The target is a response regulator transcription factor from Streptomyces. An antibody Fv is modelled against a largely helical site on it, where a short loop and its flanking helices lie beside a positively charged helical patch. The structures and binding effects described here are all computational predictions, with no experimental measurements behind them.

Target sequence: MIGNDECDWAEGPVRRIRHLTEREFEVFILLGRGMSNQAISRLLLVTERTVKAHVTRVLAKLQLESRLQAGLVAQSYTRTAAPN

Starting design: VH: EVKLHQSGAELVNPGASVKISCKAPGYFLTFFYMEWVKQRPGHGLEWIGEIYAGIGTINYNEKFKDKATFTADTSSNTAYMQLSSLTSDDSAVYYCAKLPYDYWGQGTTVTVSS VL: DIELTQSPSSMYASLGERVTITCKASQDIDKWLNWFQQKPGKSPKTLIYHAYLLADGVPSRFSGSGSGQDYSLIISSLEFEDMGIYYCLQGYKLPQTFGGGTKLELK

Folding the sequences together gives this model.
């Protein structure tokens, strides 16, 4: 049970998930599992350069500053089990 | 290859209804918004609305709220748009697309006979 | 509704020429603007997401820029296959709205 102020910052990025492409969404979910770019690249059968590009696009679209923040948003999204 | 496959062309009488299907892969309907877009020759593109079957969210463009009805069947991964009380103004190509438009259907031409 | 005004509505350009198409929104849309290309008889194809993010498989001669109300699509060196109609779309507020289109023809 986290206070309302922590929930409020995550709600903004969660609303922006609708703007992710299919590939960006896949990368975003895997960031929530704490996977490295190398692990993601092997799972999705793409290059690490491609994964880095998708991470950058996810951060831009969700208006987040870091990979860590994207992972936290992805965990919050997955925990609620409700796509927006 | 082809991610969104729409039903074929329709030639219909004024006053009738048509139902356009849009078959999507996997669980697209559960995780993503499906958009519906109208294009008449010389009139560009118009957003009709969207459906998110995951929690049943539907948003209509007010212009089309009395014209279009969206449904979805998640077991068949198919979204539907029904157009009612057809007039010549409804003759157009209709597209389904996945938000944020990384996939478009091939389009369904509806022709309302004169 | 947010209105998008594209300029020009049509234009002729020569191969190798730099082409700029603009899209002006009636209010700030915070870079939630996409650009599409449509060729005759085909579905639209997304070129740019979020004002400046080049879509996969789109040639690097395409770029997008802008913020607030003013956005541009730029083709750095026009090629024959770039002929078609270009549309902008805002996804900042519902209803989503398209610009009126820009028809690009080879001179």
């Amino acid at each position: 049970m986290i206070g309302n102020d922590e929930c409020d910052w995550a709600e903004g990025p969660v609303r922006r998930i609708r703007h992710l492409t299919e590939r960006e969404f896949e990368v975003f979910i895997l960031l929530g599992r704490g996977m490295s770019n190398q692990a993601i690249s092997r799972l999705l059968l793409v290059t690490e350069r491609t994964v880095k590009a998708h991470v950058t696009r996810v951060l831009a679209k969700l208006q987040l500053e870091s990979r860590l923040q994207a992972g936290l948003v992805a965990q919050s999204y997955t925990r609620t089990a409700a796509p927006n | 290859e082809v991610k969104l496959h729409q039903s074929g062309a329709e030639l219909v009488n004024p006053g009738a209804s048509v139902k356009i299907s849009c078959k999507a892969p996997g669980y697209f309907l559960t995780f993503f918004y499906m958009e519906w877009v109208k294009q008449r020759p010389g009139h560009g593109l118009e957003w009709i609305g969207e459906i998110y079957a995951g929690i049943g969210t539907i948003n209509y463009n007010e212009k089309f709220k009395d014209k279009a009805t969206f449904t979805a069947d998640t077991s068949s991964n198919t979204a539907y748009m029904q157009l009612s009380s057809l007039t010549s103004d409804d003759s157009a190509v209709y597209y389904c697309a996945k938000l944020p438009y990384d996939y478009w259907g091939q389009g369904t031409t509806v022709t309302v006979s004169s | 509704d947010i209105e998008l005004t594209q300029s020009p509505s049509s234009m002729y350009a020569s191969l190798g020429e730099r082409v700029t198409i603009t899209c002006k929104a009636s209010q700030d849309i915070d870079k939630w603007l996409n650009w599409f290309q449509q060729k005759p008889g085909k579905s639209p194809k997304t070129l740019i997401y979020h004002a400046y993010l080049l879509a996969d498989g789109v040639p690097s001669r395409f770029s997008g820029s802008g913020s607030g109300q003013d956005y541009s699509l730029i083709i750095s060196s026009l090629e024959f296959e770039d002929m078609g109609i270009y549309y902008c779309l805002q996804g900042y507020k519902l209803p989503q709205t398209f610009g009126g289109g820009t028809k690009l023809e080879l001179k």

Numbering runs sequentially along each chain rather than following an antibody scheme. Binder residues are labelled VH or VL, and unlabelled residues belong to the target.

At the start, CDR-H3 lies along the stretch from Arg18 to Glu22, CDR-H1 aromatics cover Arg18, Glu22 and Phe25, and VL reaches the basic patch at Arg57 and Lys61. Each trial modifies the best design so far, called the template, and is judged against it.

Trial 1, VL W32T/D56E, ranks far worse. In the template, VL Trp32 rests against Arg16, His19 and Lys61, while VL Asp56 forms a salt bridge with Arg57. The variant cannot be placed reliably on the target. Glutamate keeps the charge, but threonine has little of the indole's broad surface, so losing the tryptophan is the likelier cause.

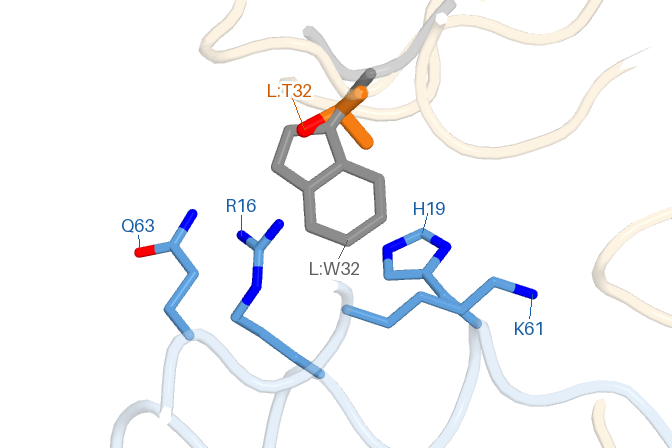
VL W32T beside Arg16, His19, Lys61 and Gln63, with the old side chain in gray, the new one in orange and target residues in blue. Here and below, any dashes link polar atoms that lie close in one sampled model; a bond that most other predictions lack is treated as absent in the text.

Trial 2, VH F31Y/Y52H, is predicted to be beneficial and becomes the template. VH Tyr31 keeps the aromatic contact with Phe25, and neither residue at VH 52 touches the target consistently. Elsewhere, VL His50 settles against Lys61 and VL Asp56 loses its salt bridge. These contacts do not clearly explain the gain.

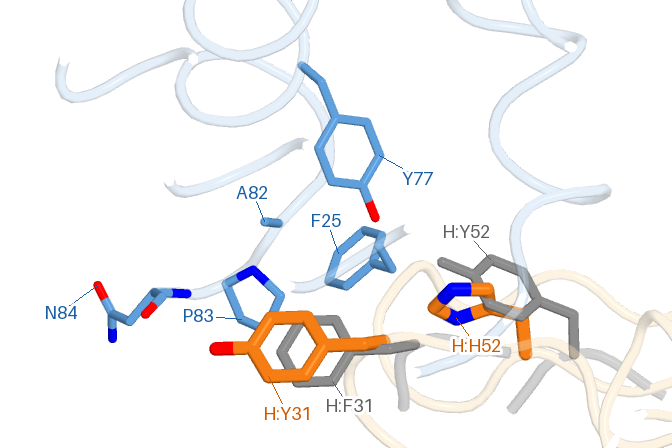
VH F31Y/Y52H with Phe25, Tyr77 and Ala82 to Asn84.

In trial 3, VH P100F with VL L53K is far less likely to bind, by the model, and yields no dependable pose. VH Pro100 ordinarily fits against His19, Leu20 and Thr21, where a phenyl ring may be too large. VL Leu53 lies along Arg57 and Lys61, whose positive charges could repel a lysine.

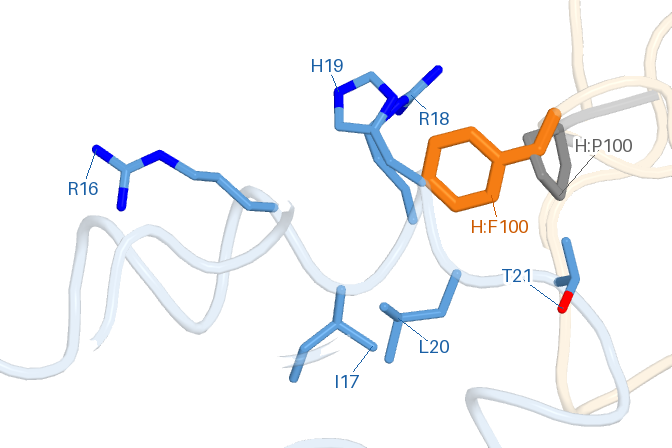
VH P100F laid onto the template's pose, with Arg16 through Thr21.

Trial 4, VH F28Y/P100H, is far inferior by the score. The template has VH Phe28 against Glu22 and VH Pro100 against the target loop, but the variant's placement is uncertain. Adding a hydroxyl seems the milder change, so suspicion falls on exchanging the compact, rigid proline for a bulkier polar ring.

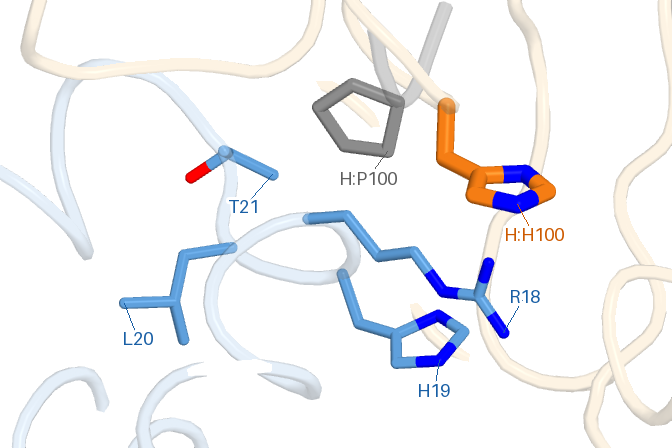
VH P100H with Arg18, His19, Leu20 and Thr21.

Trial 5, VL Y49I/D56Q, is predicted to diminish binding sharply, and no convincing complex emerges. VL Tyr49, a framework residue, lies against Thr21, whereas VL Asp56 by now only grazes His54. A shorter, branched isoleucine may fail to fill the space that the ring occupies.

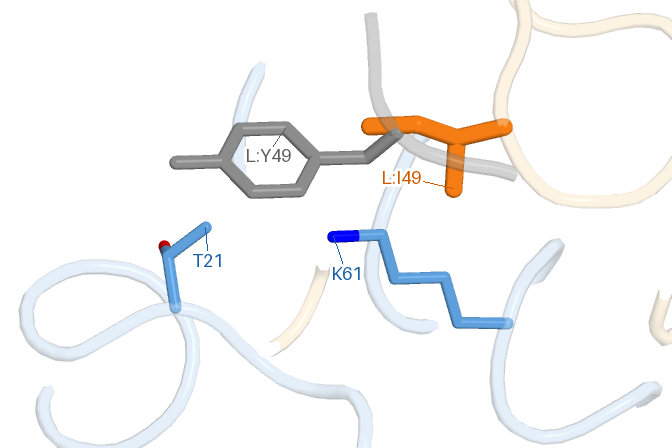
VL Y49I with Thr21 and Lys61.

Trial 6 combines VH T30S/F32L/Y33N/P100R and ranks far worse, with no reliable pose. VH Thr30 has no stable contact to lose. The other replacements remove the VH Phe32 ring from Glu22 and Phe25, take the VH Tyr33 ring off Arg18, and put a long cation in place of the proline. Any of these could be responsible.

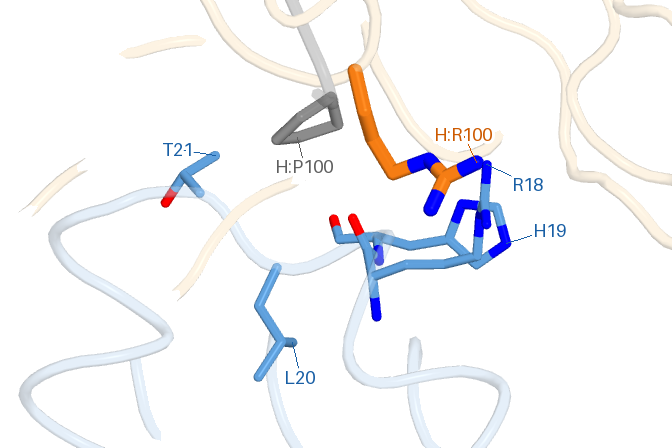
VH P100R superimposed on the template's pose, with Arg18 through Thr21.

Trial 7, VH T30N/Y31F, is predicted to be neutral, so the template stays. VH Phe31 still meets Phe25, both new residues touch Pro83, and VL His50 leaves Lys61. At this stage the ring at VH 31 seems to matter more than its hydroxyl, although the two replacements could be offsetting each other.

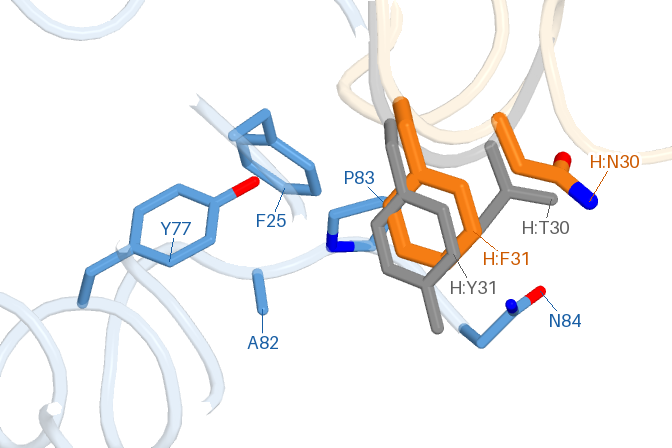
VH T30N/Y31F with Phe25, Tyr77 and Ala82 to Asn84.

For trial 8, VH T30I/Y31W/F32L with VL Y49K, the prediction is strongly deleterious. The antibody adopts a different pose, in which VH residues 30 to 32 make no lasting contact and the aromatic packing on Phe25 is gone. VL Lys49 hydrogen-bonds to the Tyr77 backbone, whereas the tyrosine covered Thr21. That new bond apparently cannot make up for the lost arrangement.

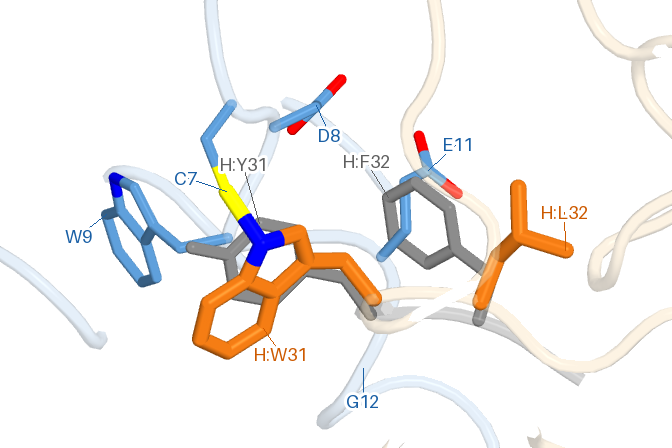
VH Y31W/F32L, with the old binder laid onto the new pose near Cys7, Asp8, Trp9, Glu11 and Gly12.

Trial 9, VH Y27N/Y33E with VL W32Q/L54Q, is far inferior by the score. Several polar contacts look attractive: VH Glu33 adds a salt bridge to its packing on Arg18, VL Gln32 hydrogen-bonds to His19, and VL Asp56 regains Arg57. VL Gln54 preserves a backbone bond to Arg57. However, VH Tyr27 no longer supplies its hydrogen bond and packing at Glu22, and the broad cover of VL Trp32 disappears. Polar groups must shed water to pair up, which may make them poor compensation for aromatic surface.

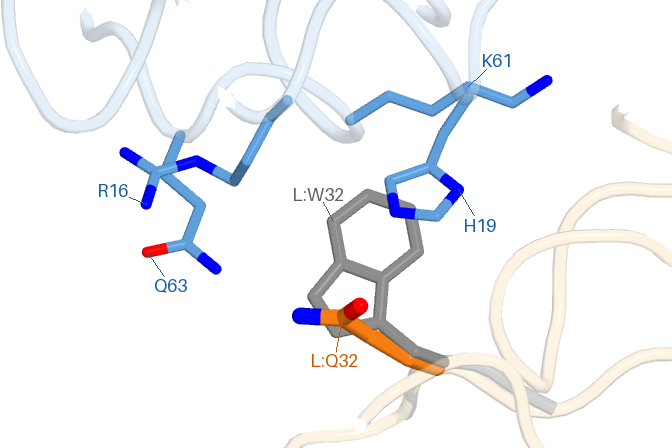
VL W32Q with Arg16, His19, Lys61 and Gln63.

Trial 10 pairs VH Y31H with VL L53F and is much less likely to bind, by the model. VH His31 loses hold of Phe25, as does VH Phe32, and VH Phe28 comes away from Glu22. VL Phe53 keeps Arg57 but trades Lys61 for Ala60. The smaller, more polar histidine may loosen CDR-H1, though the rigid ring in VL could also contribute.

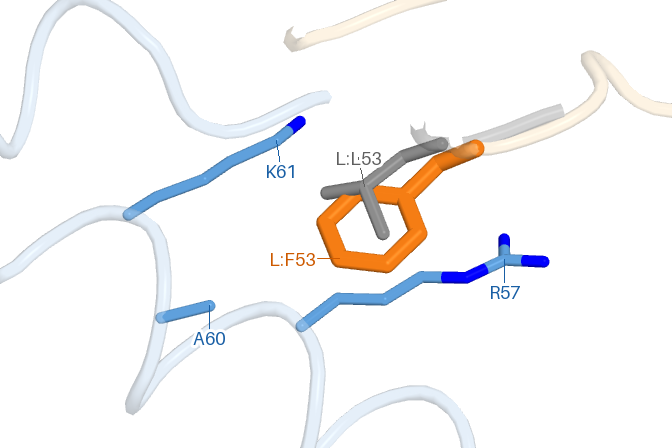
VL L53F with Arg57, Ala60 and Lys61.

Trial 11, VH Y27K/K98H, ranks far worse and leaves the binding mode unresolved. Both original residues engage Glu22, and VH Lys98 also hydrogen-bonds to the Leu20 backbone. Histidine probably lacks the reach for that bond, and offering the acidic Glu22 a lysine at VH 27 does not rescue the pair.

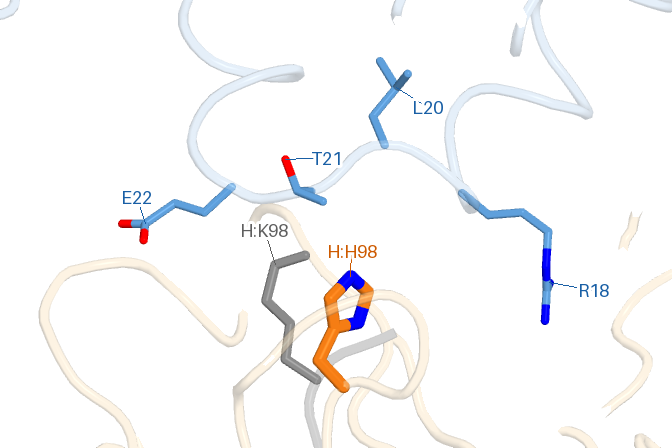
VH K98H laid onto the template's pose, with Arg18, Leu20, Thr21 and Glu22.

Trial 12, VH I55L with VL L53M, is predicted to boost binding, and both replacements are carried forward. VL Met53 lies against Arg57 and Lys61 just as leucine did, while VH 55 goes from brushing Ala81 to having no persistent contact. Flexible methionine may follow the aliphatic stems of those basic residues more closely, but the contacts alone do not show which replacement helps.

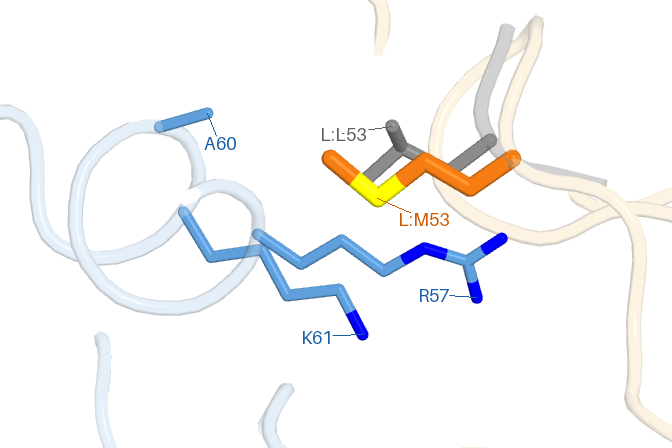
VL L53M with Arg57, Ala60 and Lys61.

Trial 13, VH P100G with VL Q96F, is predicted to be highly deleterious. VH Gly100 only skims Arg18, His19 and Leu20, while VL Phe96 presses on Arg18, which the glutamine hardly reached. The pose shifts: VH Tyr31 and VH His52 gain hydrogen bonds to Tyr77, but Glu22 loses its salt bridge with VH Lys3 and its packing with VH Phe28. Glycine cannot crowd the loop, which suggests that proline's shape and stiffness matter too, although the added VL ring may also drive the shift.

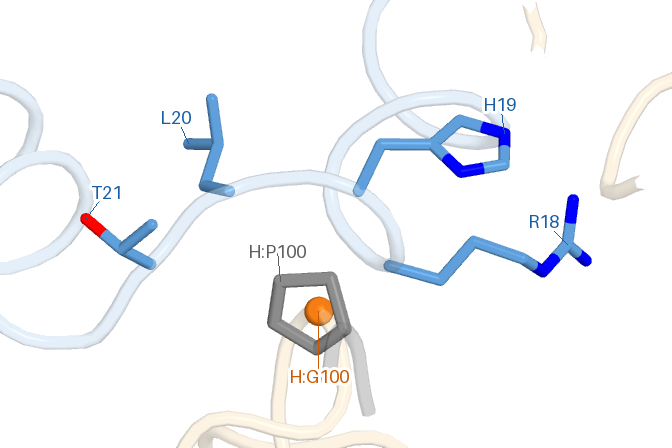
VH P100G with Arg18, His19, Leu20 and Thr21.

With VH Y33R and VL L94S, trial 14 is far inferior by the score and gives no trustworthy pose. VH Tyr33 lies against Arg18 in the template, and VL Leu94 is at the edge of the same residue. Repulsion between the new arginine and Arg18 is a plausible cause.

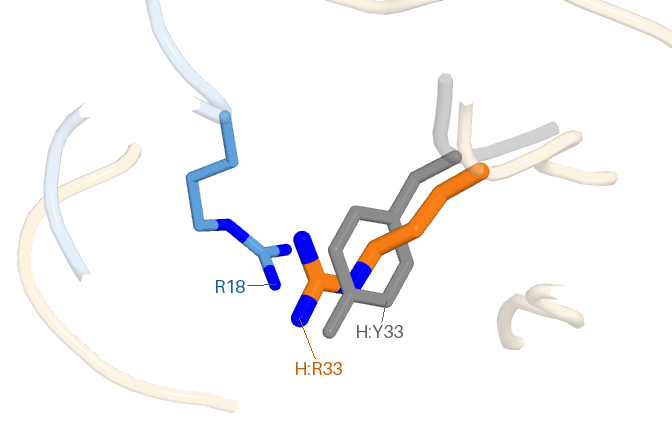
VH Y33R superimposed on the template's pose, beside Arg18.

Trial 15, VH M34I/G56N/L99S with VL D30N, ranks better and becomes the template. VH Ser99 keeps leucine's contact with Arg18 and adds a hydrogen bond to its backbone. VH 34 and VH 56 have no steady contact before or after, and the hydrogen bond from VL 30 to Gln63 fades to a glancing touch. Meanwhile, VH Tyr31 gains a backbone hydrogen bond to Tyr77 and packing against Tyr77 and Ala81, while VL His50 leaves Lys61. A small polar serine may let the antibody seat more closely, but its effect is not isolated.

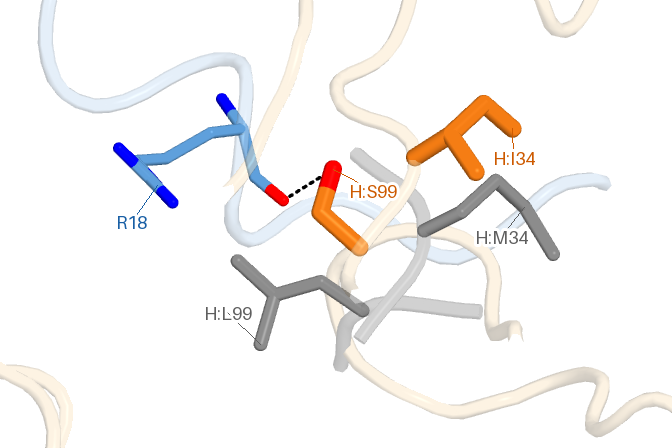
VH M34I/L99S with Arg18.

Trial 16, VH Y27F/G54L, is less likely to bind, by the model. VH Phe27 still touches Glu22 but lacks the hydroxyl to hydrogen-bond with it. VH Leu54 packs against Ala81, which glycine scarcely touched, yet VH Lys3 and VH Phe28 lose Glu22, and VH Tyr31 loses its bond to Tyr77. The missing hydroxyl, the added bulk or both may unsettle these neighbours.

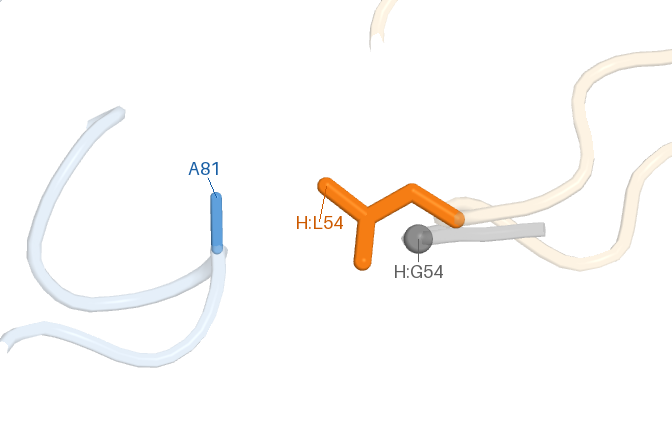
VH G54L beside Ala81.

Trial 17, VH Y31I/S99Q/P100L with VL N30H, is predicted to diminish binding greatly, and the complex cannot be modelled with confidence. VL Asn30 has little contact to lose, but VH Tyr31 now spans Phe25, Tyr77, Thr78, Ala81 and Ala82, and VH Ser99 and VH Pro100 hold Arg18 through Thr21. Two central parts of the interface are probably disrupted together.

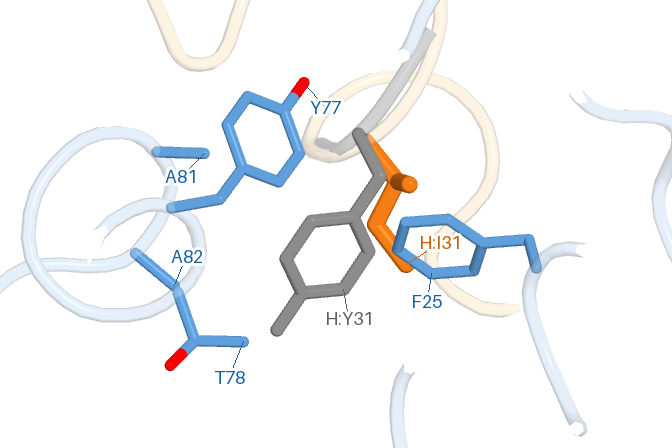
VH Y31I laid onto the template's pose, with Phe25, Tyr77, Thr78, Ala81 and Ala82.

The best design is the one from trial 15, carrying VH F31Y/M34I/Y52H/I55L/G56N/L99S and VL D30N/L53M. It ranks far better than the start, and its interface is predicted with confidence.

Final design: VH: EVKLHQSGAELVNPGASVKISCKAPGYFLTYFYIEWVKQRPGHGLEWIGEIHAGLNTINYNEKFKDKATFTADTSSNTAYMQLSSLTSDDSAVYYCAKSPYDYWGQGTTVTVSS VL: DIELTQSPSSMYASLGERVTITCKASQDINKWLNWFQQKPGKSPKTLIYHAYMLADGVPSRFSGSGSGQDYSLIISSLEFEDMGIYYCLQGYKLPQTFGGGTKLELK

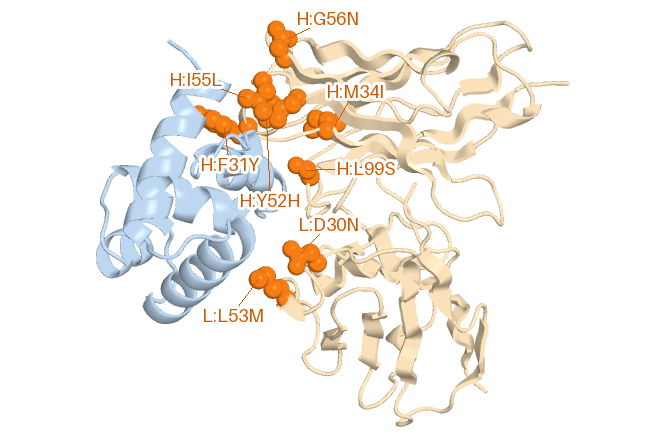
The whole final complex, with the target in pale blue, the binder in pale orange and side chains that differ from the start as orange spheres.

The predictions favor a binder that fits closely along Arg18 to Glu22. In CDR-H3, VH Lys98, VH Ser99 and VH Asp102 hydrogen-bond to the target backbone, while VH Pro100 supplies a compact, rigid surface. Every variant lacking that proline ranks far worse, though each carries other replacements too. Arg18 is best served by the ring of VH Tyr33 together with the acidic VH Glu35 and VH Glu50. Glu22 takes hydrogen bonds from VH Tyr27 and VH Tyr103 and a salt bridge from VH Lys3.

Around this core, the model prefers aromatic and nonpolar cover: VH Tyr31 and VH Phe32 on Phe25, VL Trp32 across Arg16, His19 and Lys61, VL Tyr49 on Thr21, and a flexible, uncharged VL Met53 along Arg57 and Lys61. VH Tyr31, VH His52 and VH Leu55 extend the interface to the helix bearing Tyr77. The predictions argue against replacing the proline, trading interface rings for small or polar side chains, and bringing positive charge close to Arg18 or the basic patch. They favor modest changes that leave the existing packing intact.